Interviewer: What surface of the target does this antibody Fv cover?

Designer: It spans strands, flanking helices and nearby loops of a transposase IS200-like domain-containing protein from Aquirufa. Every structure and binding outcome here is a prediction, with no measured affinity behind it.

Interviewer: The target sequence is: MNMSDSLIQIYVHAVWTTKNREPFILPELKDPLCKHIQAELEKMNCQLIIINSMPNRIHCLFSICSTKSISFIIKQIKGSSSRYINLQYSPPNKLEWQIGYAAFSVSKLALNKVYEYIKFQHDIHGFKSMDNK

The starting Fv is: VH: DVQLQESGPSLVKPSQTLSLTCSVTGDSITSNDWSWIRKFPGNRLEYMGFVSDDGSTYYNPSLKSRISITRDTSKNQYYLDLNSVTTEDTATYYCANRFLYYWGQGTLVTVSA VL: DIVLTQSPATLSVTPGNSVSLSCRASQSVYAILHWYQQKSHESPRLLIKYATELESGIPSRFSGSGSGTDFTLSINSVETEDFGMYFCQQSLFGPLTFGGGTKLEIK

Structure prediction before any mutation:
């Protein structure tokens, strides 16, 4: 088939946790971790829409504009990010990710809902509870 | 350090095909997605499309029937062909990576009888 | 297509003063909004990515703010080398679109 013109608009909500859900992501590590993940996504021609880091988990919403699989993208982000944090910041407890992740497709119409869900993961004052895991 | 250089004719007659080359140095063309952008007189910028690392393409719907973006990995170059040009296609044409972090110097193409 | 509306179209400023340039999107692009500078006879240069992130090598007098539909590029203490065109650009929804630009002139 002739594939001279393609359009890909796929949005993914990905979630993964630290090993045994230990609170390895200290507050001072949140910004460098999230910026690193953003840069890794850009290298793979994906765009981060929003990311939120809790002490023991990551939620991110990103667009896939690449031929790479979701599993490849998340594997690269997880491996690269733990290595970066541990080498650059030497935290008292090394950052280790739990094996596995969850990934959900997000329709264009659902983007705002998922964006708000991720944004308010850290806004305890705006909700009764953030304990979804 | 990635560098991009446009080359091609500066004058094209109406109804002809505008053909430009972008030479990439400092990176392999298969390591990124590469795009074309143009700037019209009056400073309006238009994203034209890109070619991906596996050779697939995306084209702005406004140009869909007229545009072709191709590449030659052995020469580390990619190309723009814009068919059936009119004077409205007079612009400065830029090559860039997909998310526009690296830009070429630009080349002015005038479409005139 | 997402329309980005920049204002003002032209801004005249005396070096040393501060300015703010506006970009409004026709629908939310969240934070996926970037700012470029283009001086005469040069290609565009990325200044700010993702609304607020200063690109490496760009002077700290430049800053960006906003999200959703309303975005601002601020230049604190404008220098003579800052004059030129400034464009906002969204990259979330295809096709990628640019604002119409703001021309910054030295008064």
């Amino acid at each position: 088939m002739n594939m001279s013109d393609s359009l890909i608009q796929i949005y993914v909500h990905a979630v993964w946790t630290t090993k045994n859900r230990e609170p390895f992501i200290l507050p001072e590590l949140k910004d460098p971790l999230c910026k690193h993940i953003q840069a890794e996504l850009e290298k793979m021609n994906c765009q981060l829409i929003i990311i939120n880091s809790m002490p023991n988990r990551i939620h991110c919403l990103f667009s896939i504009c690449s031929t790479k699989s979701i599993s490849f993208i998340i594997k690269q982000i997880k491996g690269s990010s733990s290595r970066y944090i541990n080498l650059q910041y030497s935290p008292p407890n090394k950052l280790e990710w739990q094996i596995g992740y969850a990934a959900f497709s997000v329709s264009k119409l659902a983007l705002n809902k998922v964006y708000e869900y991720i944004k308010f993961q850290h806004d305890i004052h705006g909700f009764k509870s953030m304990d979804n895991k | 350090d990635v560098q991009l250089q446009e080359s091609g004719p500066s004058l094209v007659k109406p109804s002809q095909t505008l053909s430009l080359t972008c030479s990439v140095t400092g990176d392999s063309i298969t390591s990124n997605d590469w795009s074309w952008i143009r700037k019209f007189p009056g400073n309006r910028l238009e994203y034209m499309g890109f070619v991906s690392d596996d050779g697939s393409t995306y084209y702005n719907p406004s140009l869909k029937s007229r545009i072709s973006i191709t590449r030659d990995t052995s020469k580390n170059q990619y190309y723009l062909d814009l068919n059936s040009v009119t004077t409205e296609d007079t612009a400065t044409y830029y090559c860039a990576n997909r998310f526009l972090y690296y830009w070429g110097q630009g080349t002015l193409v005038t479409v005139s009888a | 297509d997402i329309v980005l509306t920049q204002s003002p179209a032209t801004l005249s400023v005396t070096p040393g003063n501060s300015v703010s340039l506006s970009c409004r999107a026709s629908q939310s692009v969240y934070a996926i909004l970037h700012w470029y500078q283009q001086k005469s006879h040069e290609s565009p240069r990325l200044l700010i990515k993702y609304a607020t992130e200063l690109e490496s090598g760009i002077p700290s007098r430049f800053s960006g703010s906003g999200s959703g539909t309303d975005f601002t590029l601020s230049i604190n203490s404008v220098e003579t080398e800052d004059f030129g065109m400034y464009f906002c650009q969204q990259s979330l929804f295809g096709p990628l679109t640019f604002g119409g630009g703001t021309k910054l002139e030295i008064k």

How do we name residues?

Designer: Numbering is sequential along each chain. HC and LC mark the antibody's heavy and light chains; residues without either label are the target's.

Interviewer: Take HC aspartate 54 to tyrosine with HC phenylalanine 99 to arginine. What do the originals touch?

Designer: HC Asp54, in CDR-H2, rests against Thr67, and HC Phe99, in CDR-H3, against Asn45. Predicted affinity falls sharply, and no reliable pose emerges. Added bulk or a buried charge could be responsible, but the effects cannot be separated. We keep the starting design.

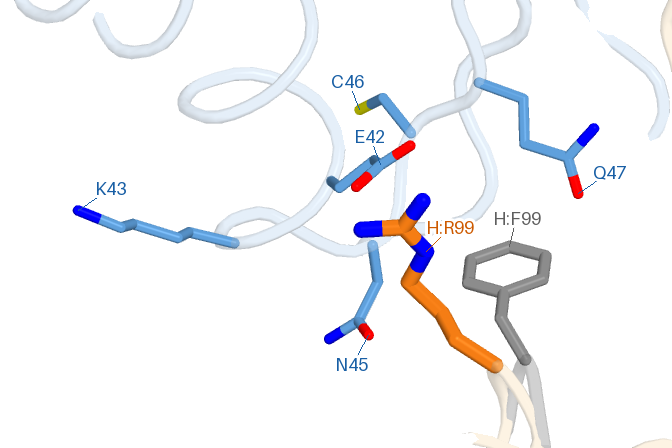
HC phenylalanine 99 to arginine, overlaid on the earlier pose near Glu42, Asn45 and Gln47, with the old side chain gray, the new orange and target residues blue. These views use one predicted model apiece and draw its polar contacts as dashes; the text counts only contacts that most of the models share.

Interviewer: What about HC arginine 98 to tyrosine?

Designer: HC Arg98, in CDR-H3, only grazes Asn45 and Cys65. This candidate is predicted to bind far worse, with no dependable placement, and is dropped. Such faint contacts don't explain that; the arginine may support the loop's shape.

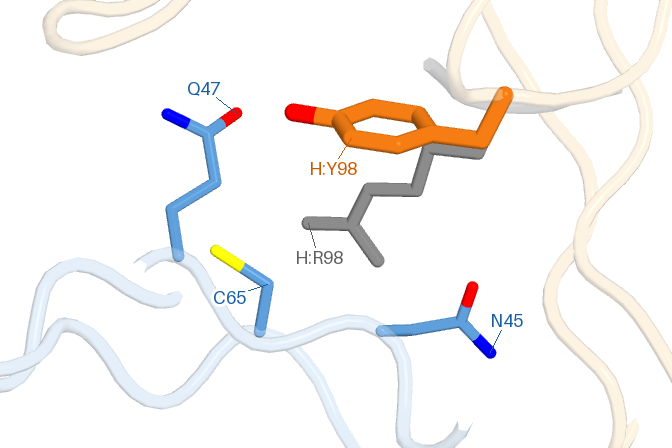
HC arginine 98 to tyrosine, overlaid on the earlier pose near Asn45, Gln47 and Cys65.

Interviewer: And LC serine 91 to tyrosine?

Designer: LC Ser91, in CDR-L3, hydrogen-bonds to Gln47. Predicted affinity is about the same. Tyrosine also makes that bond and leans on Gln47, so there seems to be room for a ring but little reward. Serine stays.

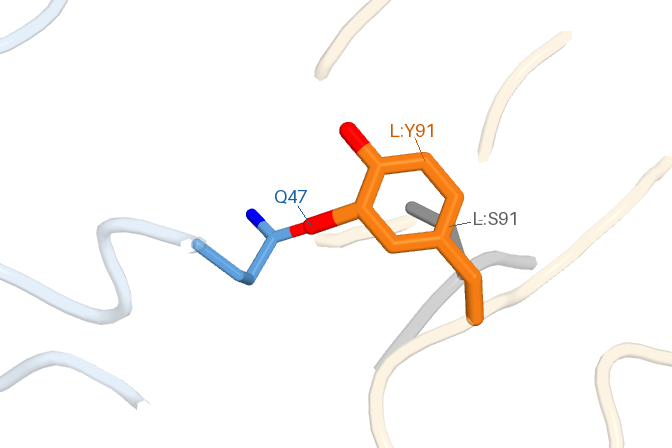
LC serine 91 to tyrosine, beside Gln47.

Interviewer: How about HC tyrosine 101 to asparagine with LC leucine 92 to serine?

Designer: HC Tyr101, in CDR-H3, lies against Glu42 and hydrogen-bonds to it, while LC Leu92, in CDR-L3, covers Ile49. Predicted affinity is much lower, and the pose is uncertain. Shorter polar side chains might fail to reach Glu42 or leave Ile49 exposed; either could matter. Neither is kept.

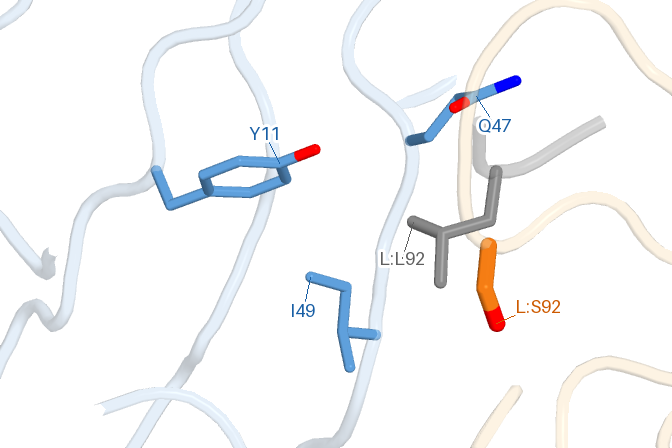
LC leucine 92 to serine, with Tyr11, Gln47 and Ile49.

Interviewer: What happens with LC isoleucine 32 to leucine?

Designer: LC Ile32, in CDR-L1, sits against the strand residues Gln47 and Ile49. Predicted affinity rises, making this the running best. Leucine has the same partners, but the LC Leu92 backbone now hydrogen-bonds to Tyr11, which LC Phe93 also touches. Moving the side chain's branch point outward may let neighboring CDR-L3 settle better.

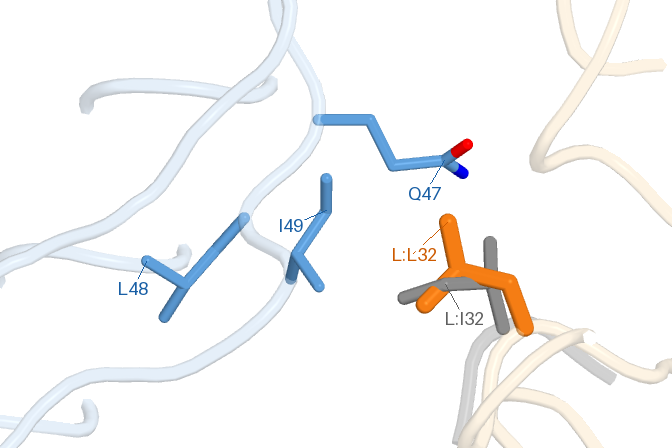
LC isoleucine 32 to leucine, with Gln47, Leu48 and Ile49.

Interviewer: And HC aspartate 53 to tyrosine with HC serine 56 to aspartate?

Designer: Both are in CDR-H2: HC Asp53 forms a salt bridge with Lys68, and HC Ser56 brushes Thr67. Predicted affinity hardly moves against the running best, which stands. The tyrosine hydrogen-bonds to Thr67 and lies along it and Lys68, perhaps offsetting the lost salt bridge. The new aspartate only skims Ser66 and Thr67.

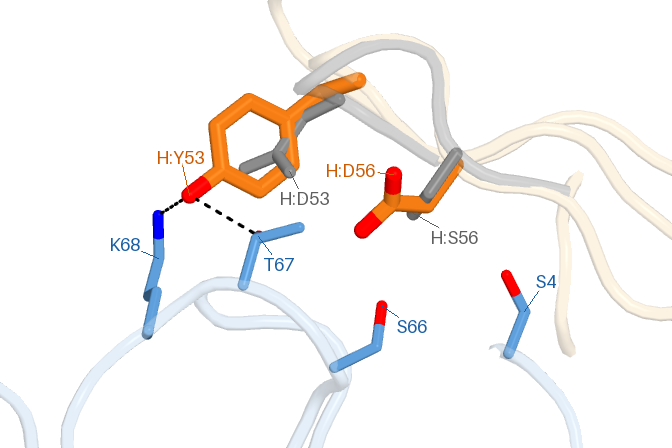
HC aspartate 53 to tyrosine and HC serine 56 to aspartate, near Ser66, Thr67 and Lys68.

Interviewer: What of HC aspartate 54 to alanine with HC phenylalanine 99 to histidine?

Designer: HC Asp54 touches Thr67, and HC Phe99 now touches both Asn45 and Gln47. The candidate is predicted to bind about as well, so the running best remains. Alanine still meets Thr67; histidine contacts Glu42 and Asn45 and hydrogen-bonds to the Cys46 backbone. Elsewhere, HC Tyr59 reaches Ser4, while LC Tyr50 loses a hydrogen bond to Gln47. Gains and losses may cancel.

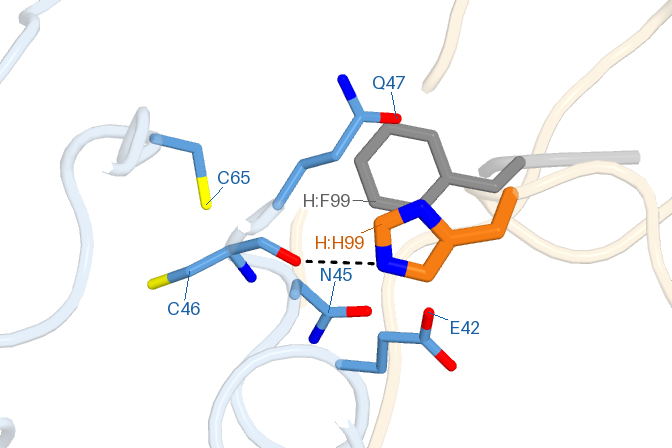
HC phenylalanine 99 to histidine, with Glu42, Asn45, Cys46 and Gln47.

Interviewer: Consider LC tyrosine 50 to valine with LC phenylalanine 93 to tyrosine.

Designer: LC Tyr50, in CDR-L2, touches Gln38, Glu42 and Gln47, hydrogen-bonding to the last two. LC Phe93, in CDR-L3, lies against Tyr11, Lys108 and Leu111. Predicted affinity falls steeply, without a trustworthy pose, and the pair is discarded. Valine lacks tyrosine's reach and hydroxyl, a plausible cause, though the other substitution may contribute.

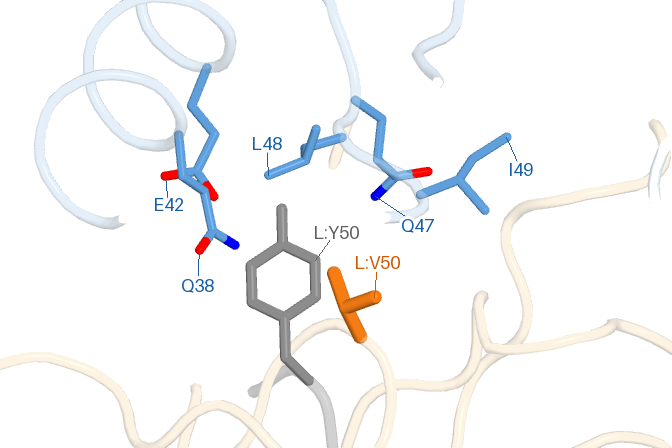
LC tyrosine 50 to valine, with Gln38, Glu42 and Gln47.

Interviewer: What does HC threonine 57 to asparagine do?

Designer: HC Thr57, in CDR-H2, makes a backbone-to-backbone hydrogen bond with Ser6. Predicted affinity is essentially unchanged, and threonine stays. Asparagine only grazes Ser4 and Ser6, and the LC Tyr50 bond to Gln47 disappears, suggesting that neither bond is decisive.

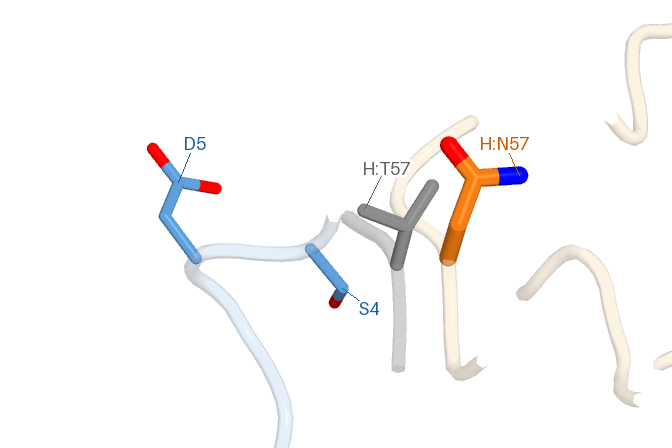
HC threonine 57 to asparagine, near Ser4 and Asp5.

Interviewer: And HC aspartate 33 to histidine with LC glycine 94 to valine?

Designer: HC Asp33, in CDR-H1, rests against Asn45, and the backbone of LC Gly94, in CDR-L3, hydrogen-bonds to Gln9. Predicted affinity is far higher, and this becomes the running best. Histidine keeps the Asn45 contact and hydrogen-bonds to the backbone of Lys43 and Asn45, while valine nestles against Leu7 and Gln9. HC Phe50 and HC Arg98 now engage Asn45, and HC Phe99 meets Glu42. The contacts with Tyr11 lapse, and LC Tyr50 no longer leans on Glu42.

Histidine can donate hydrogen bonds to carbonyls at the helix end, which a charged aspartate cannot, and valine adds nonpolar surface. Either or both could account for the gain.

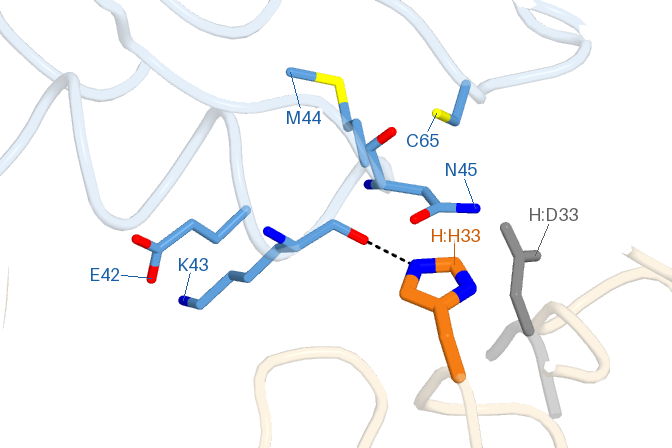
HC aspartate 33 to histidine, with Glu42, Lys43, Met44 and Asn45.

Interviewer: How about HC tyrosine 59 to glycine with HC phenylalanine 99 to tyrosine?

Designer: HC Tyr59, in CDR-H2, lies against Asp5, and HC Phe99 against Glu42 and Gln47. This candidate is predicted to bind worse and is set aside. Glycine offers only a backbone hydrogen bond to Asp5, while the new tyrosine keeps phenylalanine's partners. Lost packing or added flexibility at HC 59 may be the cost, though the new hydroxyl cannot be cleared.

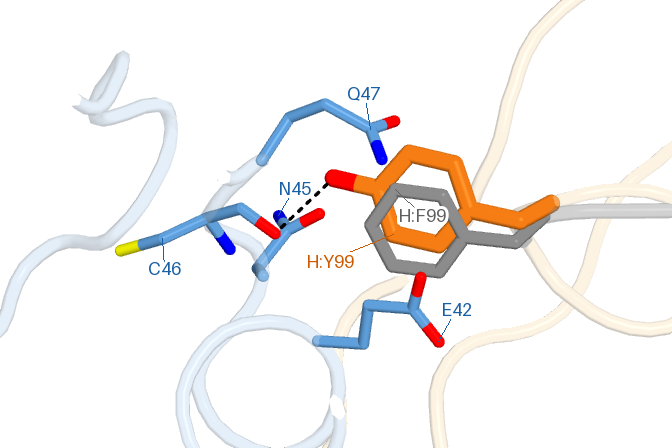
HC phenylalanine 99 to tyrosine, with Glu42, Asn45, Cys46 and Gln47.

Interviewer: What about LC tyrosine 30 to asparagine?

Designer: LC Tyr30, in CDR-L1, touches Ile49, Leu111, Asn112 and Tyr115, and hydrogen-bonds to the Asn112 backbone. Predicted affinity holds roughly steady, so the running best stands. Asparagine retains only Tyr115. HC Thr57 and HC Tyr59 engage Ser4 and HC Phe99 reaches Cys46, while the Lys68 salt bridge and the links from LC Tyr50 to Gln38 and Glu42 vanish. The large ring seems dispensable despite its contacts.

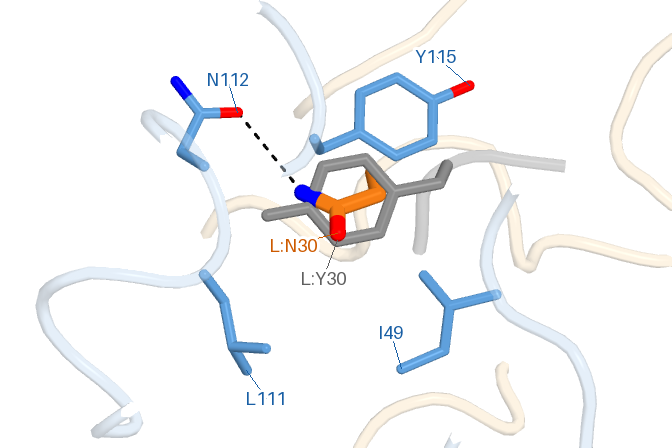
LC tyrosine 30 to asparagine, with Ile49, Leu111, Asn112 and Tyr115.

Interviewer: And HC serine 52 to asparagine with LC leucine 32 to phenylalanine?

Designer: HC Ser52, in CDR-H2, just brushes Asn45, and LC Leu32 sits against Gln47 and Ile49. Predicted affinity is much lower, so neither carries forward. Yet asparagine hydrogen-bonds to Asn45, phenylalanine adds contact with Leu48, and the LC Ser91 backbone bonds to Gln47 as LC Tyr50 lets go of it. These contacts don't explain the drop; crowding at either site is possible.

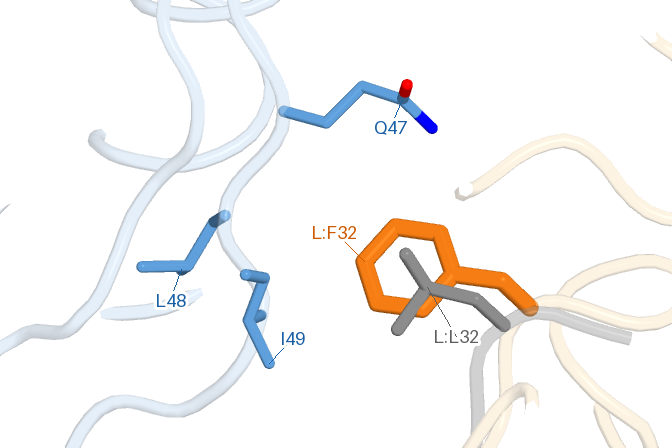
LC leucine 32 to phenylalanine, with Gln47, Leu48 and Ile49.

Interviewer: What happens with LC tyrosine 30 to leucine?

Designer: LC Tyr30 still spans Ile49, Leu111, Asn112 and Tyr115. Predicted affinity rises, giving a new running best. Leucine touches Asn112 and Tyr115, and HC Phe99 reaches Cys46. LC Tyr50 gives up Gln38 and its Glu42 bond to lie against Leu48 and hydrogen-bond to its backbone. Since asparagine brought no gain, shrinking alone seems insufficient; a compact nonpolar side chain may suit this helix face.

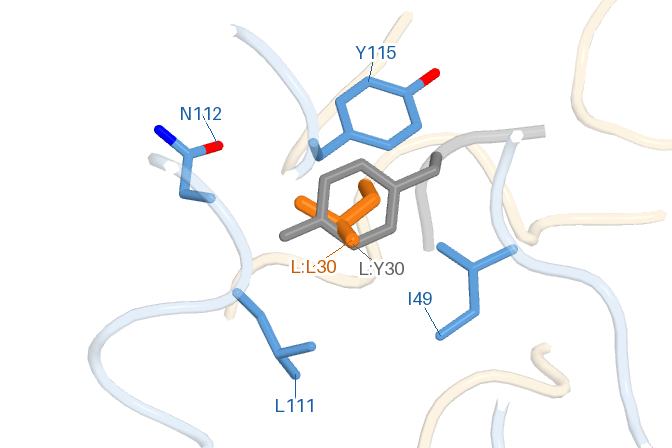
LC tyrosine 30 to leucine, with Ile49, Leu111, Asn112 and Tyr115.

Interviewer: Which design is best overall?

Designer: That last candidate, which combines HC His33 with LC Leu30, LC Leu32 and LC Val94. Its modelled interface is confident, and it is predicted to bind far better than the start.

Its sequence is: VH: DVQLQESGPSLVKPSQTLSLTCSVTGDSITSNHWSWIRKFPGNRLEYMGFVSDDGSTYYNPSLKSRISITRDTSKNQYYLDLNSVTTEDTATYYCANRFLYYWGQGTLVTVSA VL: DIVLTQSPATLSVTPGNSVSLSCRASQSVLALLHWYQQKSHESPRLLIKYATELESGIPSRFSGSGSGTDFTLSINSVETEDFGMYFCQQSLFVPLTFGGGTKLEIK

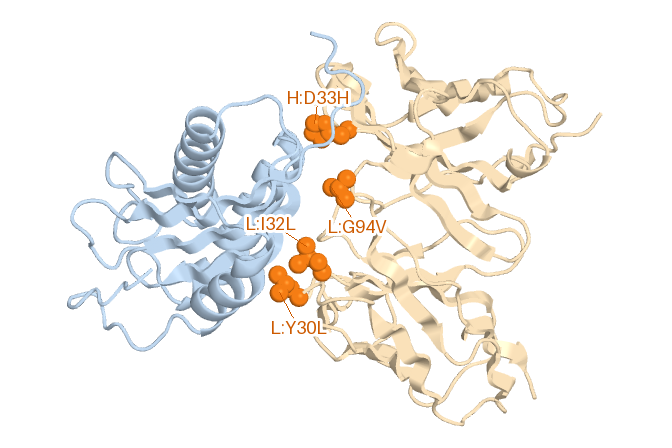
The final complex, with the target pale blue, the binder pale orange and side chains that differ from the start as orange spheres.

Interviewer: So what does this target want from a binder?

Designer: The predictions favor hydrogen-bond donors and rings around Glu42 to Gln47: HC His33 facing the backbone, HC Arg98 and HC Phe50 at Asn45, HC Phe99 across the stretch, HC Tyr101 at Glu42 and LC Tyr50 at Gln47 and Leu48. Beside that, they favor nonpolar side chains: leucines at LC 30, 32 and 92 over Ile49 and the helix bearing Tyr115, LC Phe93 against Lys108 and Leu111, and LC Val94 at Leu7. LC 91 and HC 53, 56 and 57 look more tolerant.

They argue against tyrosine at HC 98. Judging only from paired substitutions, they also discourage shrinking HC Tyr59, HC Tyr101, LC Tyr50 or LC Leu92, adding bulk at HC 52, HC 54 or LC 32, and arginine at HC 99. Extra contacts alone do not assure higher predicted affinity.